The target is a bacterial cupin domain-containing protein, with this sequence: MESFVVKRNACSHHEIFPGVHIYTAAGEAMMLSLVEFDPGAVVESHSHPHEQVGLLLEGELTFTIGDHQETVQPGDMWRIPGGVVHSAVAGDQPVKALDVFHPIREDYL

The starting binder is an antibody Fv, made of VH and VL: VH: QVQLVQSGAEVKKPGASVKVSCKASGYNLTYRRFHWVRQAPGQGLEYMGWIKFSRGNTNYAQKFQGRVTMTRDTSISTVYMEVRRLRSDDTAVYYCATRKLQTYVWGQGTLVTVSS VL: DIVMTQSPSSLSASVGDRVTITCRASQNVGYNLHWYQHEPGKAPKLLIYANSKLYGGVTSRFSGSGSGTDFTLTISTLQPEDFATYYCLQYGPYDITFGGGTKVDIK

Predicted starting complex, target first:
């Protein structure tokens, strides 16, 4: 049986876009993805069938979700239904965010 | 990096069974799903189904229900795909695959020839 | 289930030709449409992901366009190594759905 606690250095790491790094840990049905953005880094417009919710931990992040655009501050949260096109742009400081996916992003394992 | 290494080519007679193995190496396999796909000579790719490594639960494409069994052995990081009651039209290259970012990591393929 | 309908099923073309292959999904898949190249005896090779994004190392002769239900793969200037079968794919959380393939043969 794997450990109940996943230490940061045991997470799966991926650079999914230039300057956008994720650190993931999955359970059976849900996945946590800690996201670190370099200043100005971009998550390009994309979609996936997984529902995505999250919160901003540090920095400033501008989301485009469908036709809606909004800059979020630490403590703000988002909810993106499956299939909705979205993108994000980090401000001029490093950004940390936490995403949760359901079902798990097998591409991020 | 995840790598998938499949068992070698097999020659079988009609009515026999074949069990192809796919050994995964790399990082955490627990929540990964492994897919099986085949290509008969001169034909397109044909999806067969998947097995989830952790629980061993499966989903088979309708064409293969009742003839295909997928299993896994967690102790040796291996998934298996078995086709029973082989027919000549089961001659194909069989591939295992698992998701990685935008693409799939594929095994090298296993040629199964069914001939009398 | 999503059905991917690909056309044409085959075509003949010469080196240097522009080739266009279409794929229609039975329901809206957004940008979740990918293009693969497949040569017999080799594993399928990803060309275009998320509708229009070129996979690393793939020549810019390949491009993808469309969205929702109607998608196009274009080979701008056909080369000898491009004679292969091309598939559109949609990745679900639990399955893969393939188009029927388009075989591109030398004229």
């Amino acid at each position: 049986m794997e450990s109940f606690v996943v230490k940061r250095n045991a997470c799966s790491h991926h650079e999914i876009f230039p300057g956008v790094h994720i650190y993931t840990a999955a359970g059976e049905a849900m996945m946590l993805s800690l996201v670190e953005f370099d200043p100005g880094a971009v998550v390009e417009s994309h979609s996936h069938p997984h529902e995505q919710v999250g919160l901003l931990l540090e920095g400033e992040l501008t989301f485009t979700i469908g036709d809606h655009q909004e800059t979020v501050q630490p403590g703000d949260m988002w909810r993106i239904p499956g299939g909705v096109v979205h993108s994000a742009v980090a401000g001029d400081q490093p950004v940390k965010a936490l995403d949760v996916f359901h079902p798990i992003r097998e591409d991020y394992l | 990096q995840v790598q998938l290494v499949q068992s070698g080519a097999e020659v079988k007679k009609p009515g026999a069974s074949v069990k192809v193995s796919c050994k995964a190496s790399g990082y955490n396999l627990t929540y990964r799903r492994f897919h099986w796909v085949r290509q008969a000579p001169g034909q397109g790719l044909e999806y067969m189904g998947w097995i989830k490594f952790s629980r061993g639960n499966t989903n088979y494409a309708q064409k293969f229900q009742g003839r295909v069994t997928m299993t896994r052995d967690t102790s040796i990081s291996t998934v298996y795909m078995e086709v029973r009651r082989l027919r000549s039209d089961d001659t194909a290259v069989y591939y295992c695959a698992t998701r990685k970012l935008q693409t799939y990591v594929w095994g090298q393929g296993t040629l199964v020839t069914v001939s009398s | 289930d999503i059905v991917m309908t690909q056309s044409p099923s085959s075509l003949s073309a010469s080196v240097g030709d522009r080739v266009t292959i279409t794929c229609r999904a039975s329901q809206n898949v957004g940008y979740n449409l990918h293009w693969y190249q497949h040569e017999p005896g080799k594993a399928p090779k990803l060309l275009i992901y998320a509708n229009s994004k070129l996979y690393g190392g793939v020549t810019s002769r390949f491009s993808g366009s469309g969205s929702g239900t109607d998608f196009t793969l274009t080979i701008s200037t056909l080369q000898p190594e491009d004679f292969a079968t091309y598939y559109c794919l949609q990745y679900g959380p639990y399955d893969i759905t393939f188009g029927g393939g388009t075989k591109v043969d030398i004229k």

The site is mostly loops, with some strand and a short helix at target Glu106, Asp107 and Tyr108. At the start, VH faces that helix, Leu109 and the loop around Glu28, while VL faces Glu44, Ser45, Pro49, Val85 and Pro103. Binder residues are labelled VH or VL and numbered sequentially along each chain, not by an antibody scheme; unlabelled residues are the target's.

Every structure here is computed, and each edit's effect is inferred from the predicted interface rather than measured. We compare each variant with the baseline, the best design so far.

## Variant 1: VL 91

VL Tyr91Leu appears inconsequential for predicted binding. Neither side chain makes a lasting target contact from this spot in CDR-L3, which probably explains the indifference. VL Tyr31 picks up contact with His46, but the baseline stays.

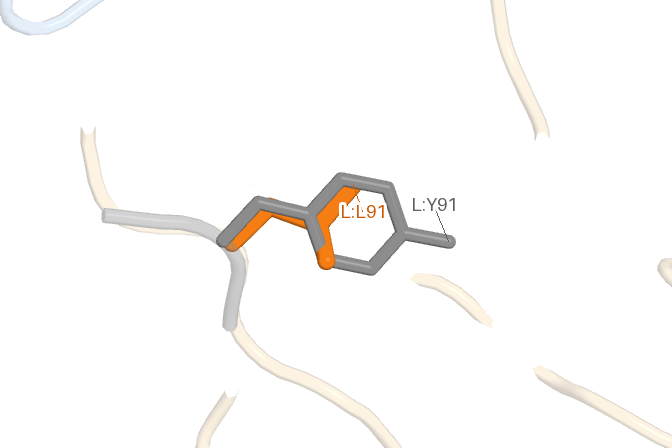
VL Tyr91Leu has no target residue near enough to draw; in these close-ups the old side chain is gray, the new one orange and target residues blue. Each close-up shows one of several predicted models, with close polar atoms joined by dashes; a bond that most other predictions lack is treated as absent in the text.

## Variant 2: VH 33

VH Arg33Asn renders the binder less potent in the prediction. This CDR-H1 arginine lies against Glu106 and forms a salt bridge with it. Asparagine is shorter and neutral, so it cannot supply that pairing, and the variant cannot be placed reliably on the target. We keep arginine.

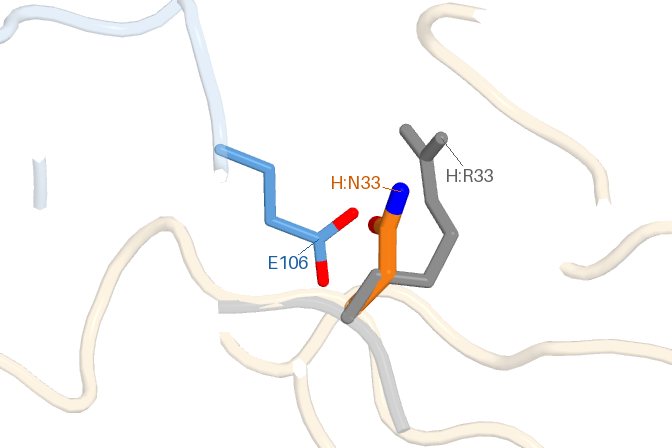
VH Arg33Asn is shown with target Glu106.

## Variant 3: VH 31

Once VH Tyr31Arg is in the sequence, predicted affinity is higher. In CDR-H1, the tyrosine rests against Ala26, Gly27, Glu28 and Leu109. Arginine keeps all but Glu28, and adds a salt bridge to Glu2 and hydrogen bonds to the backbone of Ala26 and Gly27. VH Asn28 also reaches Leu109. A long side chain with a charged, hydrogen-donating tip seems to suit this acidic corner, and this becomes the baseline.

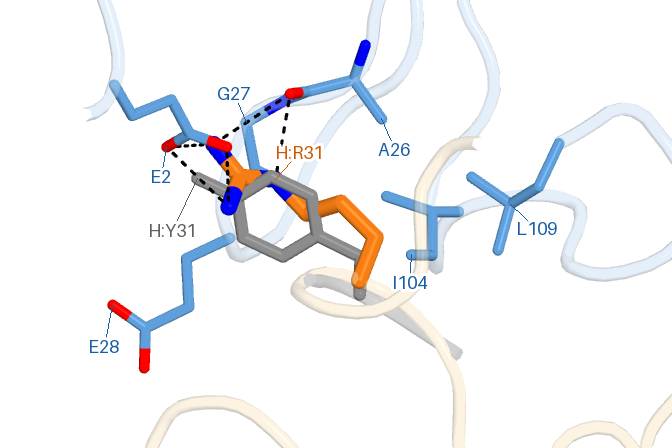
VH Tyr31Arg is shown with target Glu2, Ala26, Gly27, Glu28, Ile104 and Leu109.

## Variant 4: VH 101, VL 31 and VL 32

Together, VH Leu101Ile, VL Tyr31Arg and VL Asn32Asp appear beneficial to predicted binding. In CDR-H3, isoleucine keeps leucine's contacts with His14 and Tyr108, though not its backbone hydrogen bond to Asp107. In CDR-L1, VL Arg31 trades tyrosine's contact with Val85 for hydrogen bonds to Ser45 and Ser47. VL Asp32 grazes Ser47 and Pro49, where asparagine had no persistent contact.

Elsewhere, VH Arg31 gains a salt bridge to Glu28 and VL Pro93 meets Pro103, while VH Asn28 lets go of Leu109 and VH Thr30 loses its hydrogen bond to Glu2. We cannot credit any single edit, and all three carry forward.

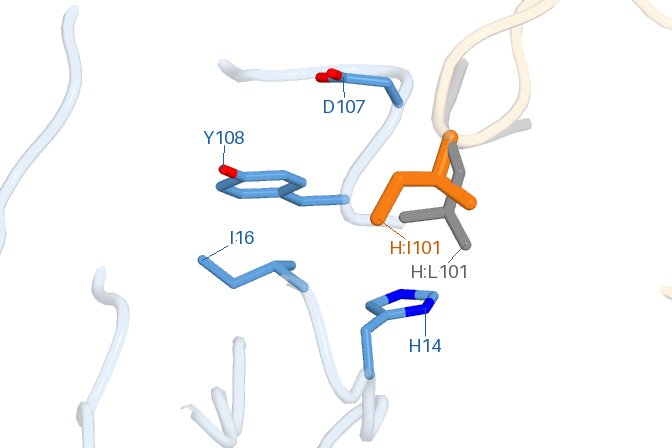
VH Leu101Ile is shown with target His14, Ile16, Asp107 and Tyr108.

## Variant 5: VH 33, VH 101 and VL 91

Combining VH Arg33Asp, VH Ile101Tyr and VL Tyr91Ser renders the binder much less potent in the prediction. No dependable pose emerges, so the new contacts are unknown. Aspartate puts a negative charge where arginine paired with Glu106, making it a plausible culprit. But tyrosine also adds bulk beside His14 and Tyr108, and serine removes a ring that skimmed Pro49. The baseline stands.

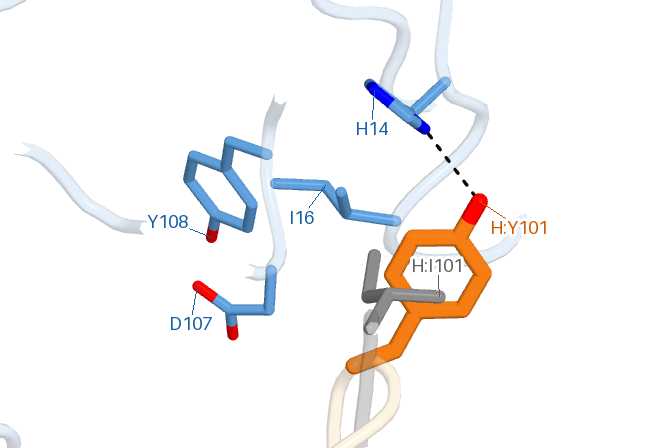
VH Ile101Tyr is shown with target His14, Ile16, Asp107 and Tyr108.

## Variant 6: VL 31 and VL 94

With VL Arg31His and VL Tyr94Trp in the sequence, expected affinity is lower. Histidine only brushes Ser47 and Val85, giving up arginine's hydrogen bonds to Ser45 and Ser47. In CDR-L3, tryptophan makes less contact with Pro103 than tyrosine did, despite its size. Either loss could matter, and we keep neither edit.

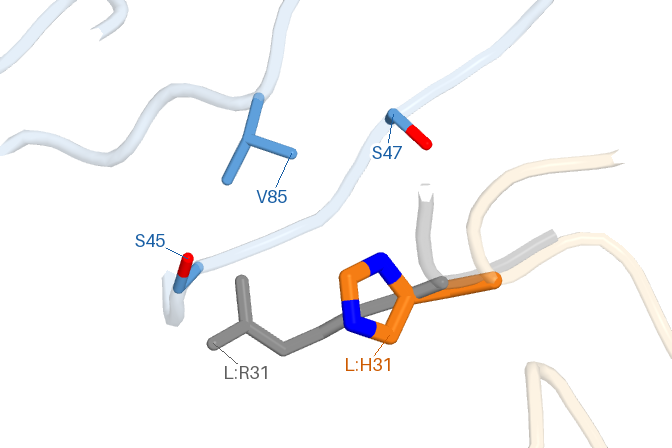
VL Arg31His is shown with target Ser45, Ser47 and Val85.

## Variant 7: VL 30 and VL 93

The pair VL Gly30Asn and VL Pro93Leu appears to strengthen predicted binding. Glycine in CDR-L1 hardly reaches Ser47 and Val85, whereas asparagine hydrogen-bonds to the first and lies against the second. In CDR-L3, leucine keeps proline's contacts with Pro49 and Pro103 and adds His50.

Both edits seem to fill out the interface, although VH Arg31 loses its Glu28 salt bridge and VL Arg31 its backbone hydrogen bond with Ser47. The pair enters the baseline.

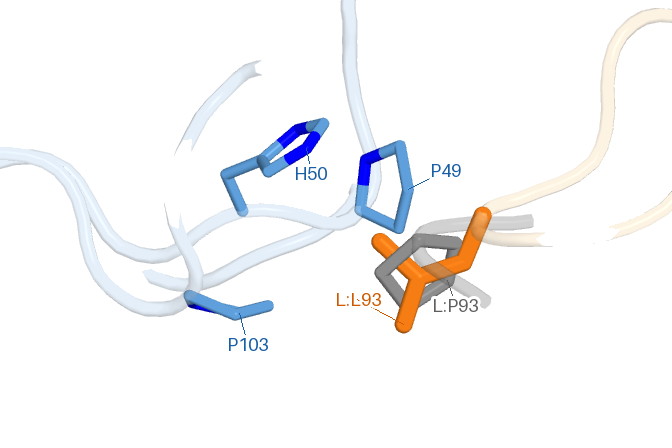
VL Pro93Leu is shown with target Pro49, His50 and Pro103.

## Variant 8: VH 52 and VH 55

VH Lys52Arg with VH Arg55Lys leaves the binder neither more nor less potent in the prediction. Both CDR-H2 positions start with salt bridges to Glu28. VH Arg52 keeps its bridge and adds a hydrogen bond to that residue's backbone, while VH Lys55 retains only a glancing contact. VH Ile101 also meets Ile16. The gains and loss may cancel, and the baseline is unchanged.

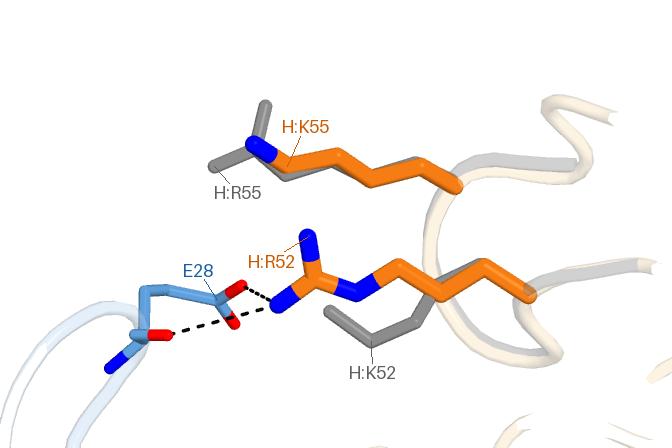
VH Lys52Arg and VH Arg55Lys are shown with target Glu28.

## Variant 9: VH 32 and VL 94

Once VH Arg32Leu and VL Tyr94Asn are in place, predicted affinity is far lower. The CDR-H1 arginine rests against Leu109, and the tyrosine only lightly contacts Pro103 and Glu106. Leucine might seem a natural partner for Leu109, yet the variant has no trustworthy pose. These modest contacts do not explain so large a drop, and both edits are discarded.

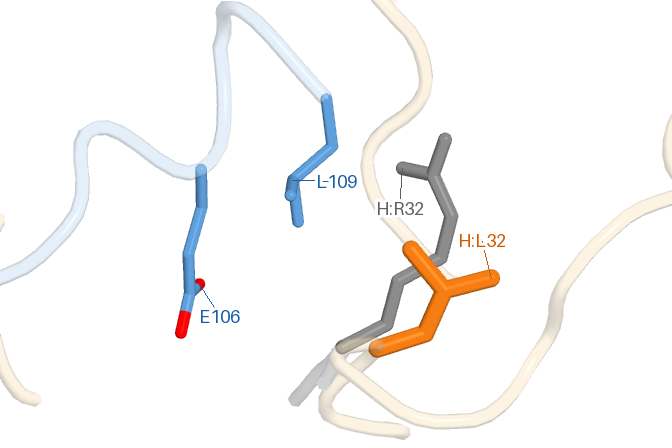
VH Arg32Leu is shown with target Glu106 and Leu109.

## Variant 10: VH 101 and VL 94

VH Ile101Leu with VL Tyr94Asp appears to make little difference to predicted binding. In the current baseline, isoleucine has the backbone hydrogen bond to Asp107 again and contacts Tyr108. Leucine keeps that bond but leans on His14 instead. Aspartate gives up tyrosine's faint contacts, and hydrogen bonds from the VH Arg33 backbone to Glu106 and from VL Asn30 to Ser47 disappear.

The VL 94 ring thus seems dispensable here, which casts suspicion on VH Arg32Leu in the previous variant without proving it responsible. The baseline stays.

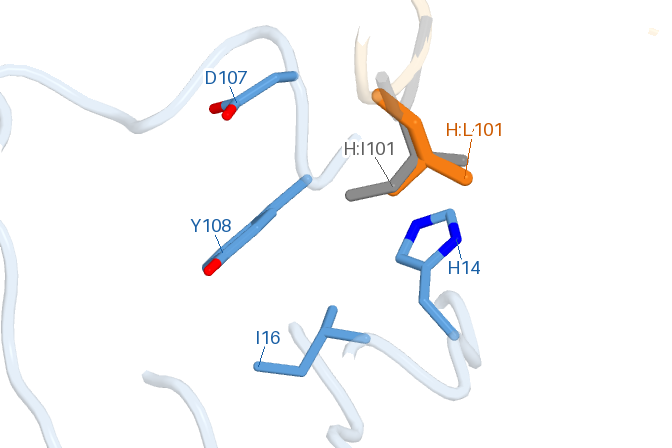
VH Ile101Leu is shown with target His14, Ile16, Asp107 and Tyr108.

## Variant 11: VH 31 and VH 99

VH Arg31Ile with VH Arg99Lys renders the binder less potent, as modelled. Isoleucine still touches Ala26, Ile104 and Leu109, but cannot make the Glu2 salt bridge or the hydrogen bonds to Ala26 and Gly27. In CDR-H3, lysine stays against Glu106 and Asp107 but, despite its charge, loses the Asp107 salt bridge. VH Ile101 gains Ile16, and VL Asn30 loses its bond to Ser47. Lost polar contacts probably explain the decline, so both arginines stay.

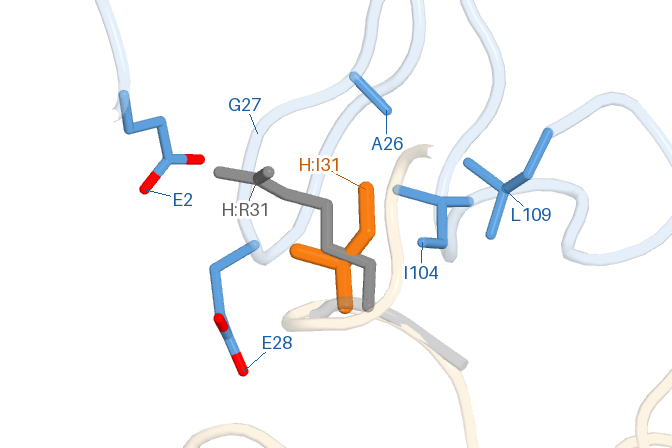
VH Arg31Ile is shown with target Glu2, Ala26, Gly27, Glu28, Ile104 and Leu109.

## Variant 12: VH 99

With VH Arg99Asn alone, expected affinity is far lower. Asparagine still contacts Glu106 and Asp107, but the salt bridge goes, along with the hydrogen bonds from VH Ile101 to Asp107 and VL Asn30 to Ser47. New bonds from VL Asn30 to Gly83 and VL Arg31 to Ser45 do not compensate. Touching this acidic helix seems insufficient without the charge pairing, and we keep arginine.

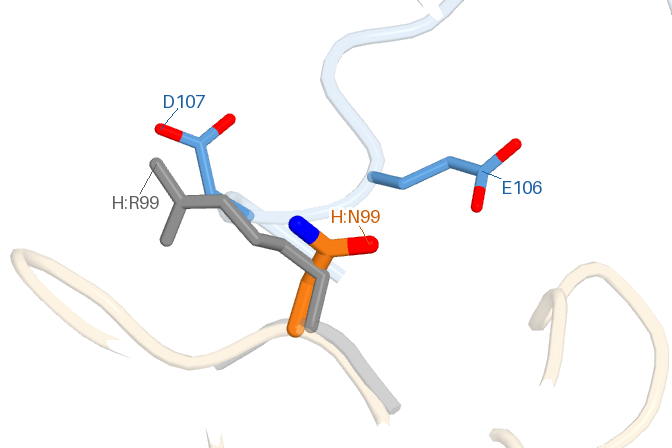
VH Arg99Asn is shown with target Glu106 and Asp107.

## Variant 13: VL 30

VL Asn30Asp appears neutral for predicted binding. Asparagine's hydrogen bond to Ser47 and contact with Val85 give way to slight contacts with Ser47 and Gly83. Those original interactions therefore seem inessential, and the baseline holds.

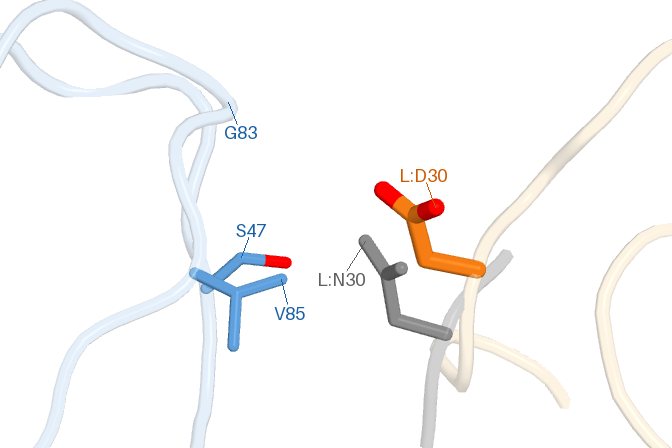
VL Asn30Asp is shown with target Ser47, Gly83 and Val85.

## Variant 14: VH 33

VH Arg33Tyr renders the binder far less potent in the prediction. The ring lies against Ile104 and Glu106, but the salt bridge and backbone hydrogen bond to Glu106 vanish. VH Arg31 also loses Ile104, and VH Ile101 its bond to Asp107.

New hydrogen bonds join VH His35 to Glu106, VH Lys52 to Glu28 and VL Tyr94 to Ile104, without rescuing the result. As with asparagine and aspartate here, the missing positive charge is a likely cause. Arginine stays.

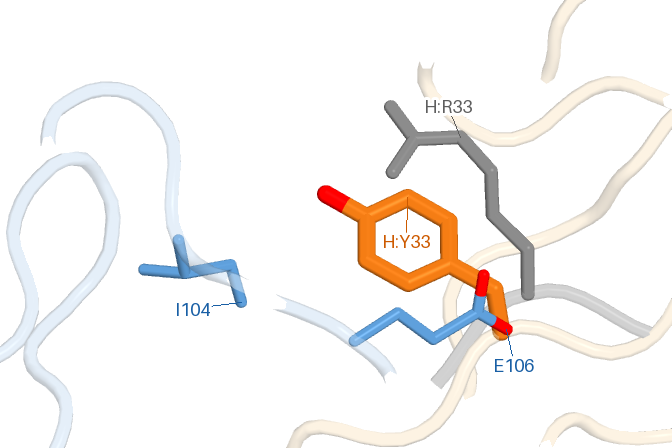
VH Arg33Tyr is shown with target Ile104 and Glu106.

## Variant 15: VH 54

Once VH Ser54Arg is in the sequence, predicted affinity is about the same. Serine in CDR-H2 just grazes Glu28, while arginine forms salt bridges with Glu2 and Glu28. Both glutamates already have basic partners, which may be why another adds so little. The edit is not kept.

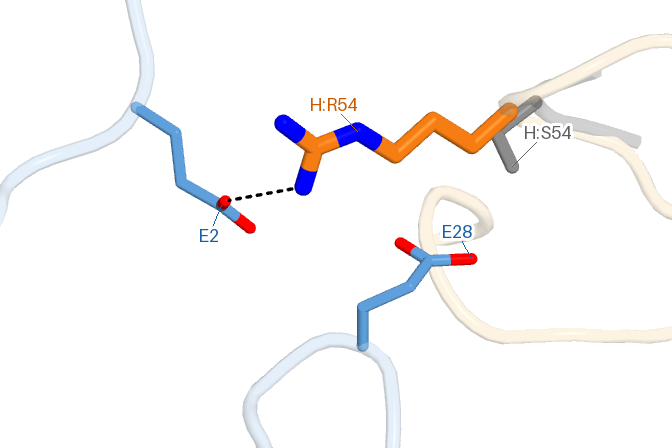
VH Ser54Arg is shown with target Glu2 and Glu28.

## The design and its target

The best design overall is variant 7: VH: QVQLVQSGAEVKKPGASVKVSCKASGYNLTRRRFHWVRQAPGQGLEYMGWIKFSRGNTNYAQKFQGRVTMTRDTSISTVYMEVRRLRSDDTAVYYCATRKIQTYVWGQGTLVTVSS VL: DIVMTQSPSSLSASVGDRVTITCRASQNVNRDLHWYQHEPGKAPKLLIYANSKLYGGVTSRFSGSGSGTDFTLTISTLQPEDFATYYCLQYGLYDITFGGGTKVDIK

It carries VH Tyr31Arg and Leu101Ile, plus VL Gly30Asn, Tyr31Arg, Asn32Asp and Pro93Leu. It is predicted to bind far better than the start, with moderate confidence in the modelled interface.

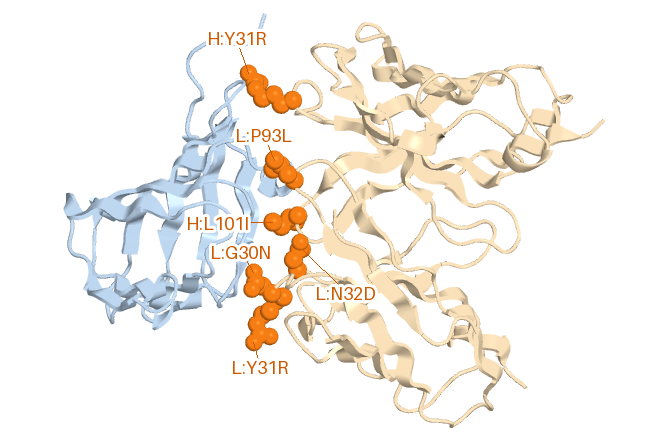
The final complex is shown with the target pale blue, the binder pale orange and side chains that differ from the start as orange spheres.

So what does this target want? Above all, the predictions favor arginines paired with its acidic residues: VH 33 with Glu106, VH 99 with Asp107, and VH 31 with Glu2 and the backbone of Ala26 and Gly27. They also support basic residues at VH 52 and 55 beside Glu28, and a branched aliphatic residue at VH 101. VL Lys53 pairs with Glu44 but is untested.

With less certainty, since these edits come in groups, they favor keeping VH Arg32 against Leu109, arginine at VL 31, and leucine at VL 93 against Pro49, His50 and Pro103. VL 30 accepts asparagine or aspartate, and VL 91 tyrosine or leucine.

The predictions argue against trading the key arginines for neutral or acidic side chains, even ones that preserve contact, and against assuming that lysine can stand in at VH 99. Extra positive charge near glutamates that are already paired brings no clear predicted gain.